Q: How does a nanobody grip a surface where greasy side chains lie among charged and polar ones? The target is a winged helix-turn-helix domain-containing protein from Parabacteroides.

Target sequence: MIQTEEKLEILKQLEKQSNDPDIHIFSPHLLFEKSTKTLKYNGETIKLTRQQQQLLVAFCNAPENTCSINDLCNLVWKGCTVEENTIQQAISRLNITLKPLGLYIQYEFKDSYKLMFIEN

Starting nanobody: QVQLVESGGGVVQPGRSLRLSCAASGSISDFLIMGWYRQAPGKQRELVASIANINGSTNYADSVKGRFTISRDNSKNTMYLQMNSLKPEDTAVYYCYAMRQIGPYISVENVDLYWGQGTQVTVSS

The two are predicted to dock like this:
Amino acid sequence: MIQTEEKLEILKQLEKQSNDPDIHIFSPHLLFEKSTKTLKYNGETIKLTRQQQQLLVAFCNAPENTCSINDLCNLVWKGCTVEENTIQQAISRLNITLKPLGLYIQYEFKDSYKLMFIEN
Amino acid sequence: QVQLVESGGGVVQPGRSLRLSCAASGSISDFLIMGWYRQAPGKQRELVASIANINGSTNYADSVKGRFTISRDNSKNTMYLQMNSLKPEDTAVYYCYAMRQIGPYISVENVDLYWGQGTQVTVSS
Repeated sequence: MIQTEEKLEILKQLEKQSNDPDIHIFSPHLLFEKSTKTLKYNGETIKLTRQQQQLLVAFCNAPENTCSINDLCNLVWKGCTVEENTIQQAISRLNITLKPLGLYIQYEFKDSYKLMFIEN
Repeated sequence: QVQLVESGGGVVQPGRSLRLSCAASGSISDFLIMGWYRQAPGKQRELVASIANINGSTNYADSVKGRFTISRDNSKNTMYLQMNSLKPEDTAVYYCYAMRQIGPYISVENVDLYWGQGTQVTVSS
């Protein structure tokens, strides 16, 4: 039996078991549960503020993990007009928590941000 | 390299229980997925149960649902298969397996797959 075929079979098992639309898996060590807004690293819950939880939900639900500034205003600041600097500071604070875990949110062209996974 | 060692197999009467163990030589908290396959004489190998380590989700073959339970104990680096209400058709060699990520993305090229040596389970009157 070819080991490549065995790996593919087991990767399909993993994908099927992990393809819960509520669960976003970044690595074997890091996942985010959207309904509870819970980030877990090695099974331990990482403390997040409510705003940080809302930011992660927005990015995990967004195509290519990319949110425009307008999307963030609507989803996290409840449609209230906020200055871009307010959004930038909130993201900067979240990145302090995320970077040790291998994640960060990066500014992109066209006034958007993207949640990135840093190589292990 | 990770080594997996099965134990707990044996000969039992129908309706009885067995508990299989799969001990890993390293930390099982690093694996993506672990589980059990079985192979009866003259048959193709089949999945019995699997557990995704990060979220704890499980999968079972239809033939064992409600009778078998997969679990793990990270402190002992051991995975278990509790087999209740055993039937003669459960007779097989049971193999544990585990998959680890070894590269930056989860893909065939970036995972390692480990197998145990197998343990015989025989259910007979």

A: In general, it must bury the greasy groups while leaving the polar ones water or a bonding partner. Every structure and binding change here is computed by a model, not measured. Substitutions are all in the nanobody, numbered sequentially along the chain rather than by an antibody scheme.

Q: The starting design is the parent sequence, and it has no reliable placement on the target, so no contacts can be assigned. Give me a call on p.Ile33Leu in CDR1 with p.Tyr97Thr in CDR3: keep or cut?

A: Cut; predicted binding worsens. This variant has no reliable placement either, so contacts cannot explain the difference.

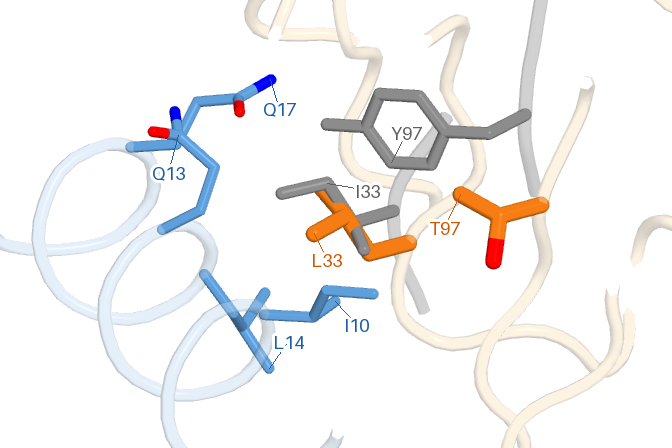
The p.Ile33Leu and p.Tyr97Thr substitutions near target Ile10, Gln13, Leu14 and Gln17, with old side chains gray, new ones orange and target residues blue. Throughout, dashed lines are the polar contacts of just the one model drawn; the text goes by what most predictions agree on, which may be fewer bonds.

Q: Still without known contacts, what do p.Ile54Val in CDR2 and p.Gln101Leu and p.Pro104Ala in CDR3 do to complex formation?

A: It is predicted to be favoured, and this becomes the parent sequence. A defined interface appears. Val54 nestles among target Ile25, Pro28, His29, Leu30 and Leu31, with a backbone hydrogen bond to Pro28. Leu101 lies against target Ser27 and Phe117, while Ala104 meets target Met116 and bonds backbone to backbone with Phe117. Leucine plausibly suits an aromatic neighbour, and replacing proline frees a backbone NH, but no substitution can be credited alone.

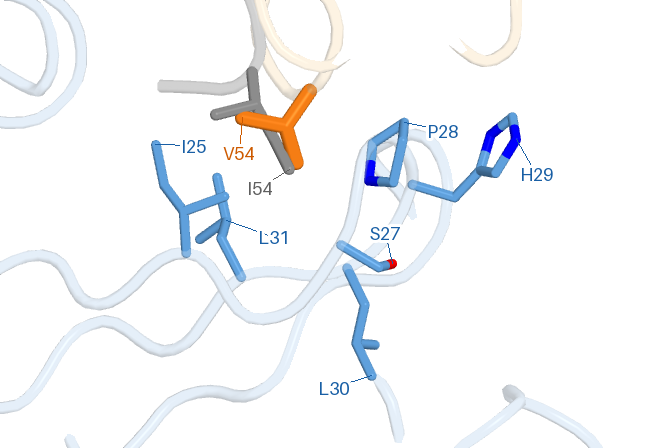
The p.Ile54Val substitution beside target Ile25 and Ser27 through Leu31.

Q: In CDR3, Ala104 has those contacts, and Val111 touches target Lys7 and Leu11, its backbone bonding to Lys7. Is p.Ala104Gly with p.Val111Ala enhancing, neutral or detrimental?

A: Detrimental to predicted affinity, and the binding mode becomes uncertain. Both remove nonpolar surface, and glycine may also loosen the loop.

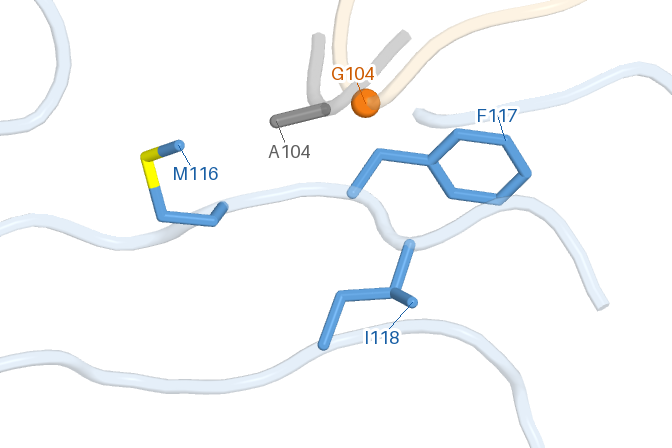
The p.Ala104Gly substitution near target Met116, Phe117 and Ile118.

Q: Thr58 in CDR2 only grazes target Gln17. Keep or cut p.Thr58Ile?

A: Cut; binding is expected to weaken, and the model cannot settle on a complex. So faint a contact explains little, though the hydroxyl may suit this polar setting or support the loop.

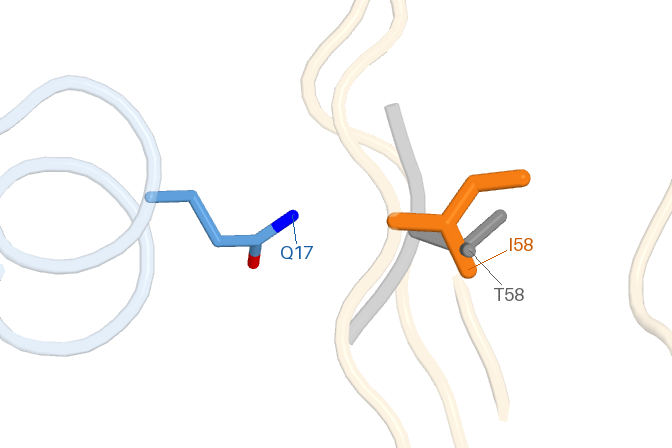
The p.Thr58Ile substitution near target Gln17.

Q: Asp30 in CDR1 hydrogen-bonds to target His29, and Ile106 in CDR3 rests against target Ile25 and Phe26. How does complex formation fare with p.Asp30Ser and p.Ile106Pro?

A: It is predicted to be disfavoured, with no dependable docking. Serine may be too short to reach the histidine, and proline constrains the backbone while offering less greasy surface. Either could be responsible.

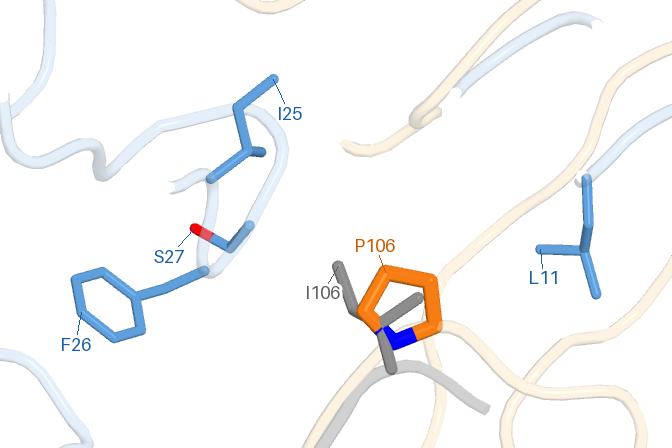
The p.Ile106Pro substitution near target Leu11, Ile25, Phe26 and Ser27.

Q: Classify p.Asp30Leu, at that same histidine contact, together with p.Ser107Tyr, at a CDR3 position that brushes target Leu11.

A: Detrimental, as modelled, and the placement is again unclear. Leucine's side chain cannot hydrogen-bond, and tyrosine may be too bulky for the space serine occupies.

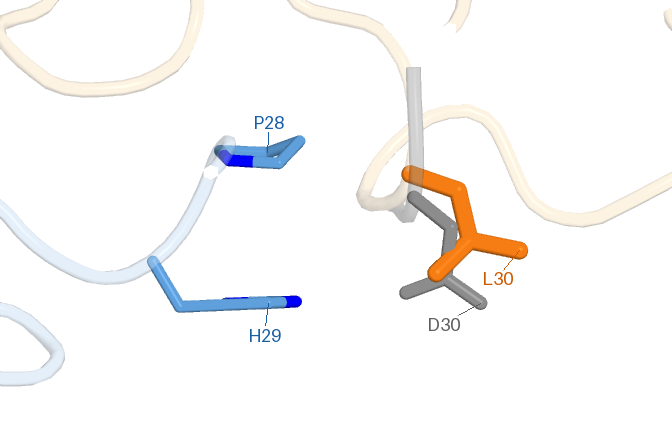
The p.Asp30Leu substitution near target Pro28 and His29.

Q: What is the call on p.Asp30Lys alone, changing the partner of target His29?

A: Cut; predicted binding worsens and the interface is no longer well defined. This variant isolates the position. Since serine and leucine also appear in poorer variants, a short carboxylate able to accept the histidine's hydrogen bond is probably what suits it.

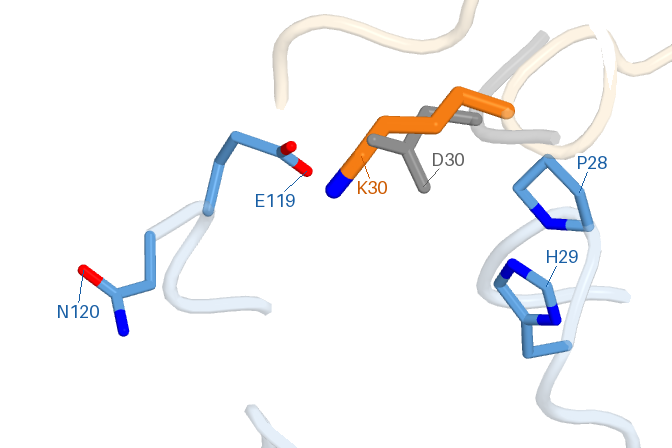
The p.Asp30Lys substitution near target Pro28, His29, Glu119 and Asn120.

Q: Val54 sits in the patch around target Pro28, and Met99 in CDR3 lies along target Lys7, Ile10 and Leu11. What do you predict for p.Val54Ile with p.Met99Leu?

A: Complex formation is predicted to be disfavoured, with no trustworthy arrangement. Restoring isoleucine may crowd a snug patch, or branched leucine may follow the target helix less well than flexible methionine. The pair leaves that open.

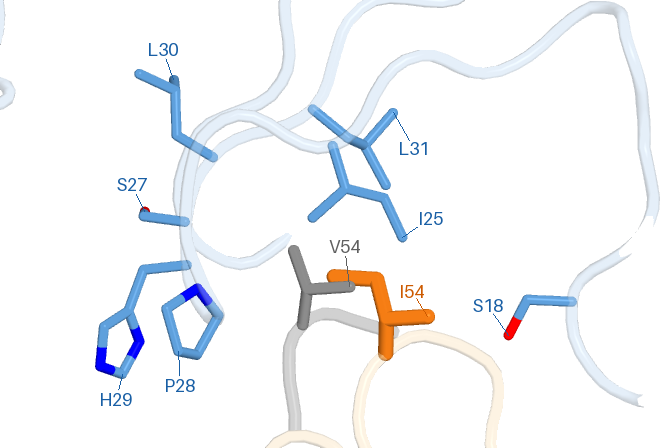
The p.Val54Ile substitution near target Ser18, Ile25 and Ser27 through Leu31.

Q: Tyr97 leans on target Ile10, and Ile106 on target Ile25 and Phe26. How would you class p.Tyr97Met with p.Ile106Leu?

A: Detrimental to computed affinity, and the docking is unresolved. Both replacements are hydrophobic, which suggests that shape matters at one or both positions, whether the flat ring or isoleucine's branching.

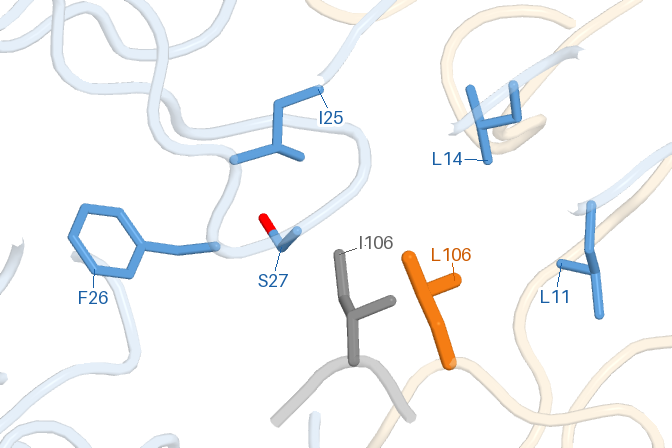
The p.Ile106Leu substitution near target Leu11, Leu14, Ile25, Phe26 and Ser27.

Q: Asn59 in CDR2 hydrogen-bonds to target Gln13 and touches Gln17. Tyr105 in CDR3 lies against target Glu64 and Lys114. Keep or cut p.Asn59Ser with p.Tyr105Leu?

A: Cut; modelled binding worsens, leaving no clear complex. Leucine may suit those charged neighbours less well than a ring with a hydroxyl, but serine's share cannot be separated.

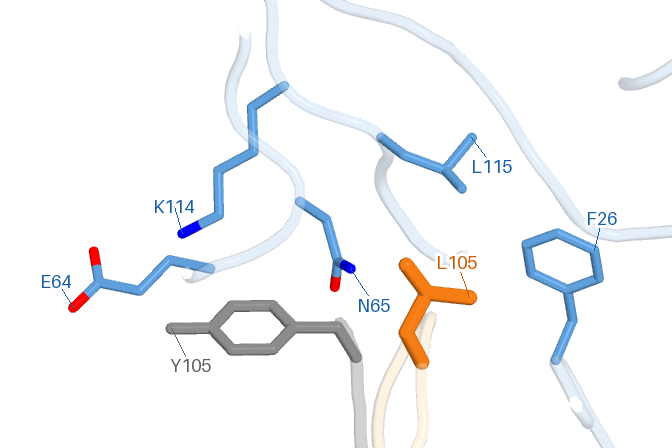
The p.Tyr105Leu substitution near target Phe26, Glu64, Asn65, Lys114 and Leu115.

Q: In CDR2, Ser50 hydrogen-bonds to target Gln17 through both backbone and side chain. Asn53 touches target Pro28 and bonds to its backbone. What happens with p.Ser50Asn and p.Asn53Ile?

A: Complex formation is predicted to be disfavoured, and the nanobody's position is in doubt. Isoleucine cannot replace the amide's hydrogen bond, and asparagine at 50 may be too long to preserve serine's geometry.

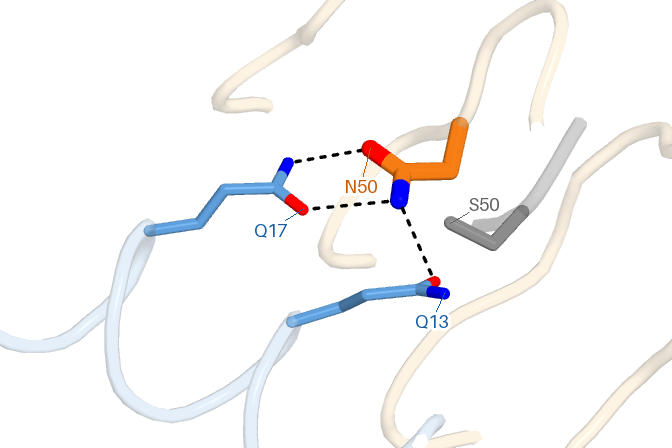
The p.Ser50Asn substitution near target Gln13 and Gln17.

Q: Classify p.Asn59Gly, at the residue that bonds to target Gln13 and touches Gln17.

A: Enhancing, by prediction, and it is carried into the parent sequence. The Gly59 backbone now hydrogen-bonds to target Gln17. Binder Ile33 shifts from target Gln13 to Ile10, and framework Tyr37 and Leu47 pick up target Glu6 and Glu9, respectively. Binder Arg45 loses its salt bridge to target Glu9, and Ser50 its backbone bond to Gln17. Having no side chain at 59, which serine does not achieve, may let the nanobody settle differently along the helix.

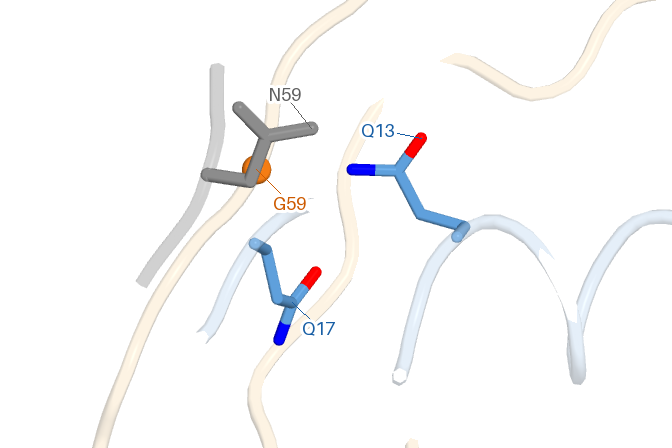
The p.Asn59Gly substitution near target Gln13 and Gln17.

Q: Ala52 in CDR2 just reaches target Leu14 and Gln17, and Gly103 in CDR3 skims target Phe117. Your call on p.Ala52Ile with p.Gly103Glu?

A: Keep; predicted binding improves greatly, giving a new parent sequence. Ile52 fits against target Leu14, Gln17 and Ser18. Glu103 lies on target Met116 and hydrogen-bonds to the Phe117 backbone. Binder Ser50 regains its backbone bond to Gln17, Ser57 bonds to that residue's backbone, and the Ala104 backbone bonds to target Asn65. Binder Leu32 leaves target Ser27 and Pro28, and Tyr37 leaves Glu6. Both larger side chains probably fill underused space, though their contributions are not separated.

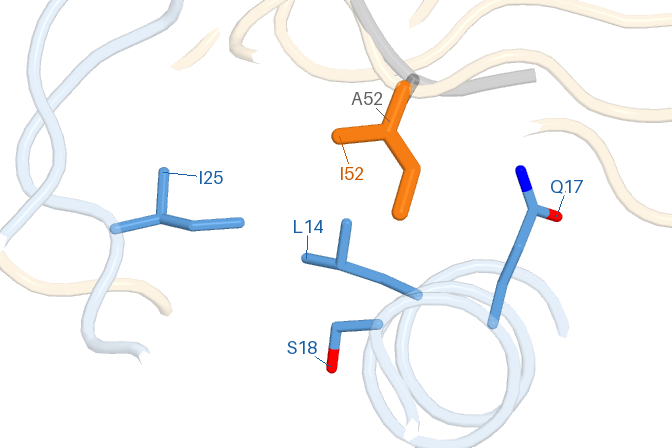
The p.Ala52Ile substitution near target Leu14, Gln17, Ser18 and Ile25.

Q: Ile33 now covers target Ile10 and Leu14, and Tyr105 lies across target Pro63, Glu64 and Asn65. Predict the effect of p.Ile33Val with p.Tyr105Trp.

A: Complex formation is predicted to be strongly disfavoured. Val33 retains only Leu14, and Trp105 keeps just a glancing contact with Asn65. Binder Ile52 loses target Ser18, Glu103 loses Met116, and Gly59 loses its bond to Gln17. Added framework contacts from Tyr37 and Leu47 do not compensate. Valine seems too short and tryptophan perhaps too broad for the target loop.

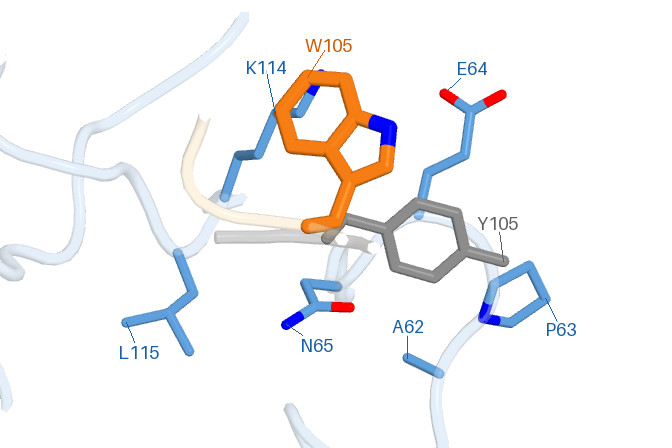
The p.Tyr105Trp substitution near target Ala62 through Asn65, Lys114 and Leu115.

Q: Ile33 spans target Ile10 and Leu14, while Ala104 sits against target Met116 and Phe117, its backbone bonded to Asn65. How do you class p.Ile33Leu with p.Ala104Phe?

A: Strongly detrimental to predicted affinity, with no credible placement. A phenyl ring may not fit where a methyl group sits. Leucine at 33 also appears in an earlier poorer variant, but never alone.

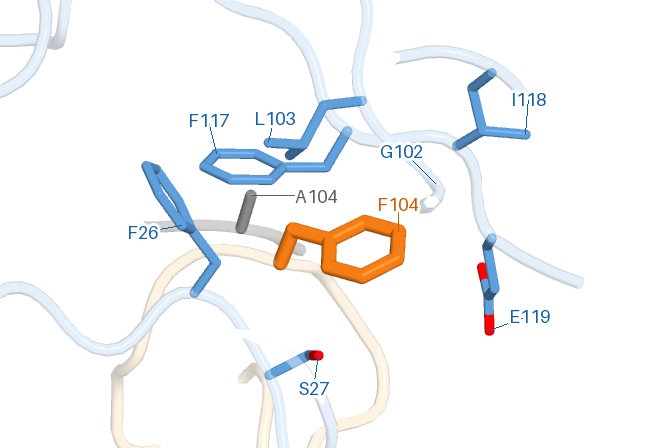
The p.Ala104Phe substitution near target Phe26, Ser27, Phe117 and Ile118.

Q: Which design comes out best overall?

A: The one carrying p.Ala52Ile, p.Ile54Val, p.Asn59Gly, p.Gln101Leu, p.Gly103Glu and p.Pro104Ala. It is predicted to bind far better than the start, with a confidently modelled interface.

Its sequence: QVQLVESGGGVVQPGRSLRLSCAASGSISDFLIMGWYRQAPGKQRELVASIINVNGSTGYADSVKGRFTISRDNSKNTMYLQMNSLKPEDTAVYYCYAMRLIEAYISVENVDLYWGQGTQVTVSS

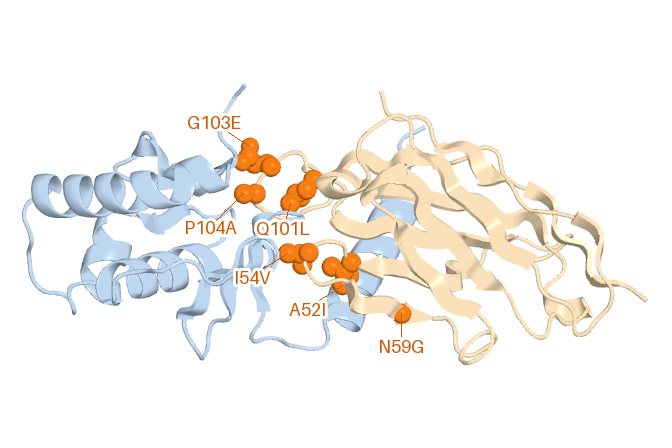
The final complex, with the target pale blue, the binder pale orange and side chains that differ from the start as orange spheres.

Q: What does this target want from a binder?

A: The predictions favour closely fitted nonpolar side chains along the target helix from Lys7 to Ser18, supplied by binder Ile33, Ile52, Tyr97, Met99 and Val111. Compact Val54 suits the patch around target Pro28, and Ile106 bridges target Leu14 and Ile25. At target Met116 and Phe117, they favour Leu101, a small Ala104 and Glu103 with its bond to the target backbone, while Tyr105 covers the target loop at Pro63 to Asn65.

The favoured polar contacts pair binder Asp30 with target His29, and Ser50, Ser57 and Gly59 with target Gln17, largely through the binder's backbone. The framework helps too, with Arg45 meeting target Glu6 and Tyr37 meeting Glu9.

The predictions argue most directly against lysine at binder position 30 and isoleucine at 58. From paired substitutions, they more tentatively discourage glycine or a large ring at 104, leucine or tryptophan at 105, and swapping one hydrophobic shape for another where the fit is already close.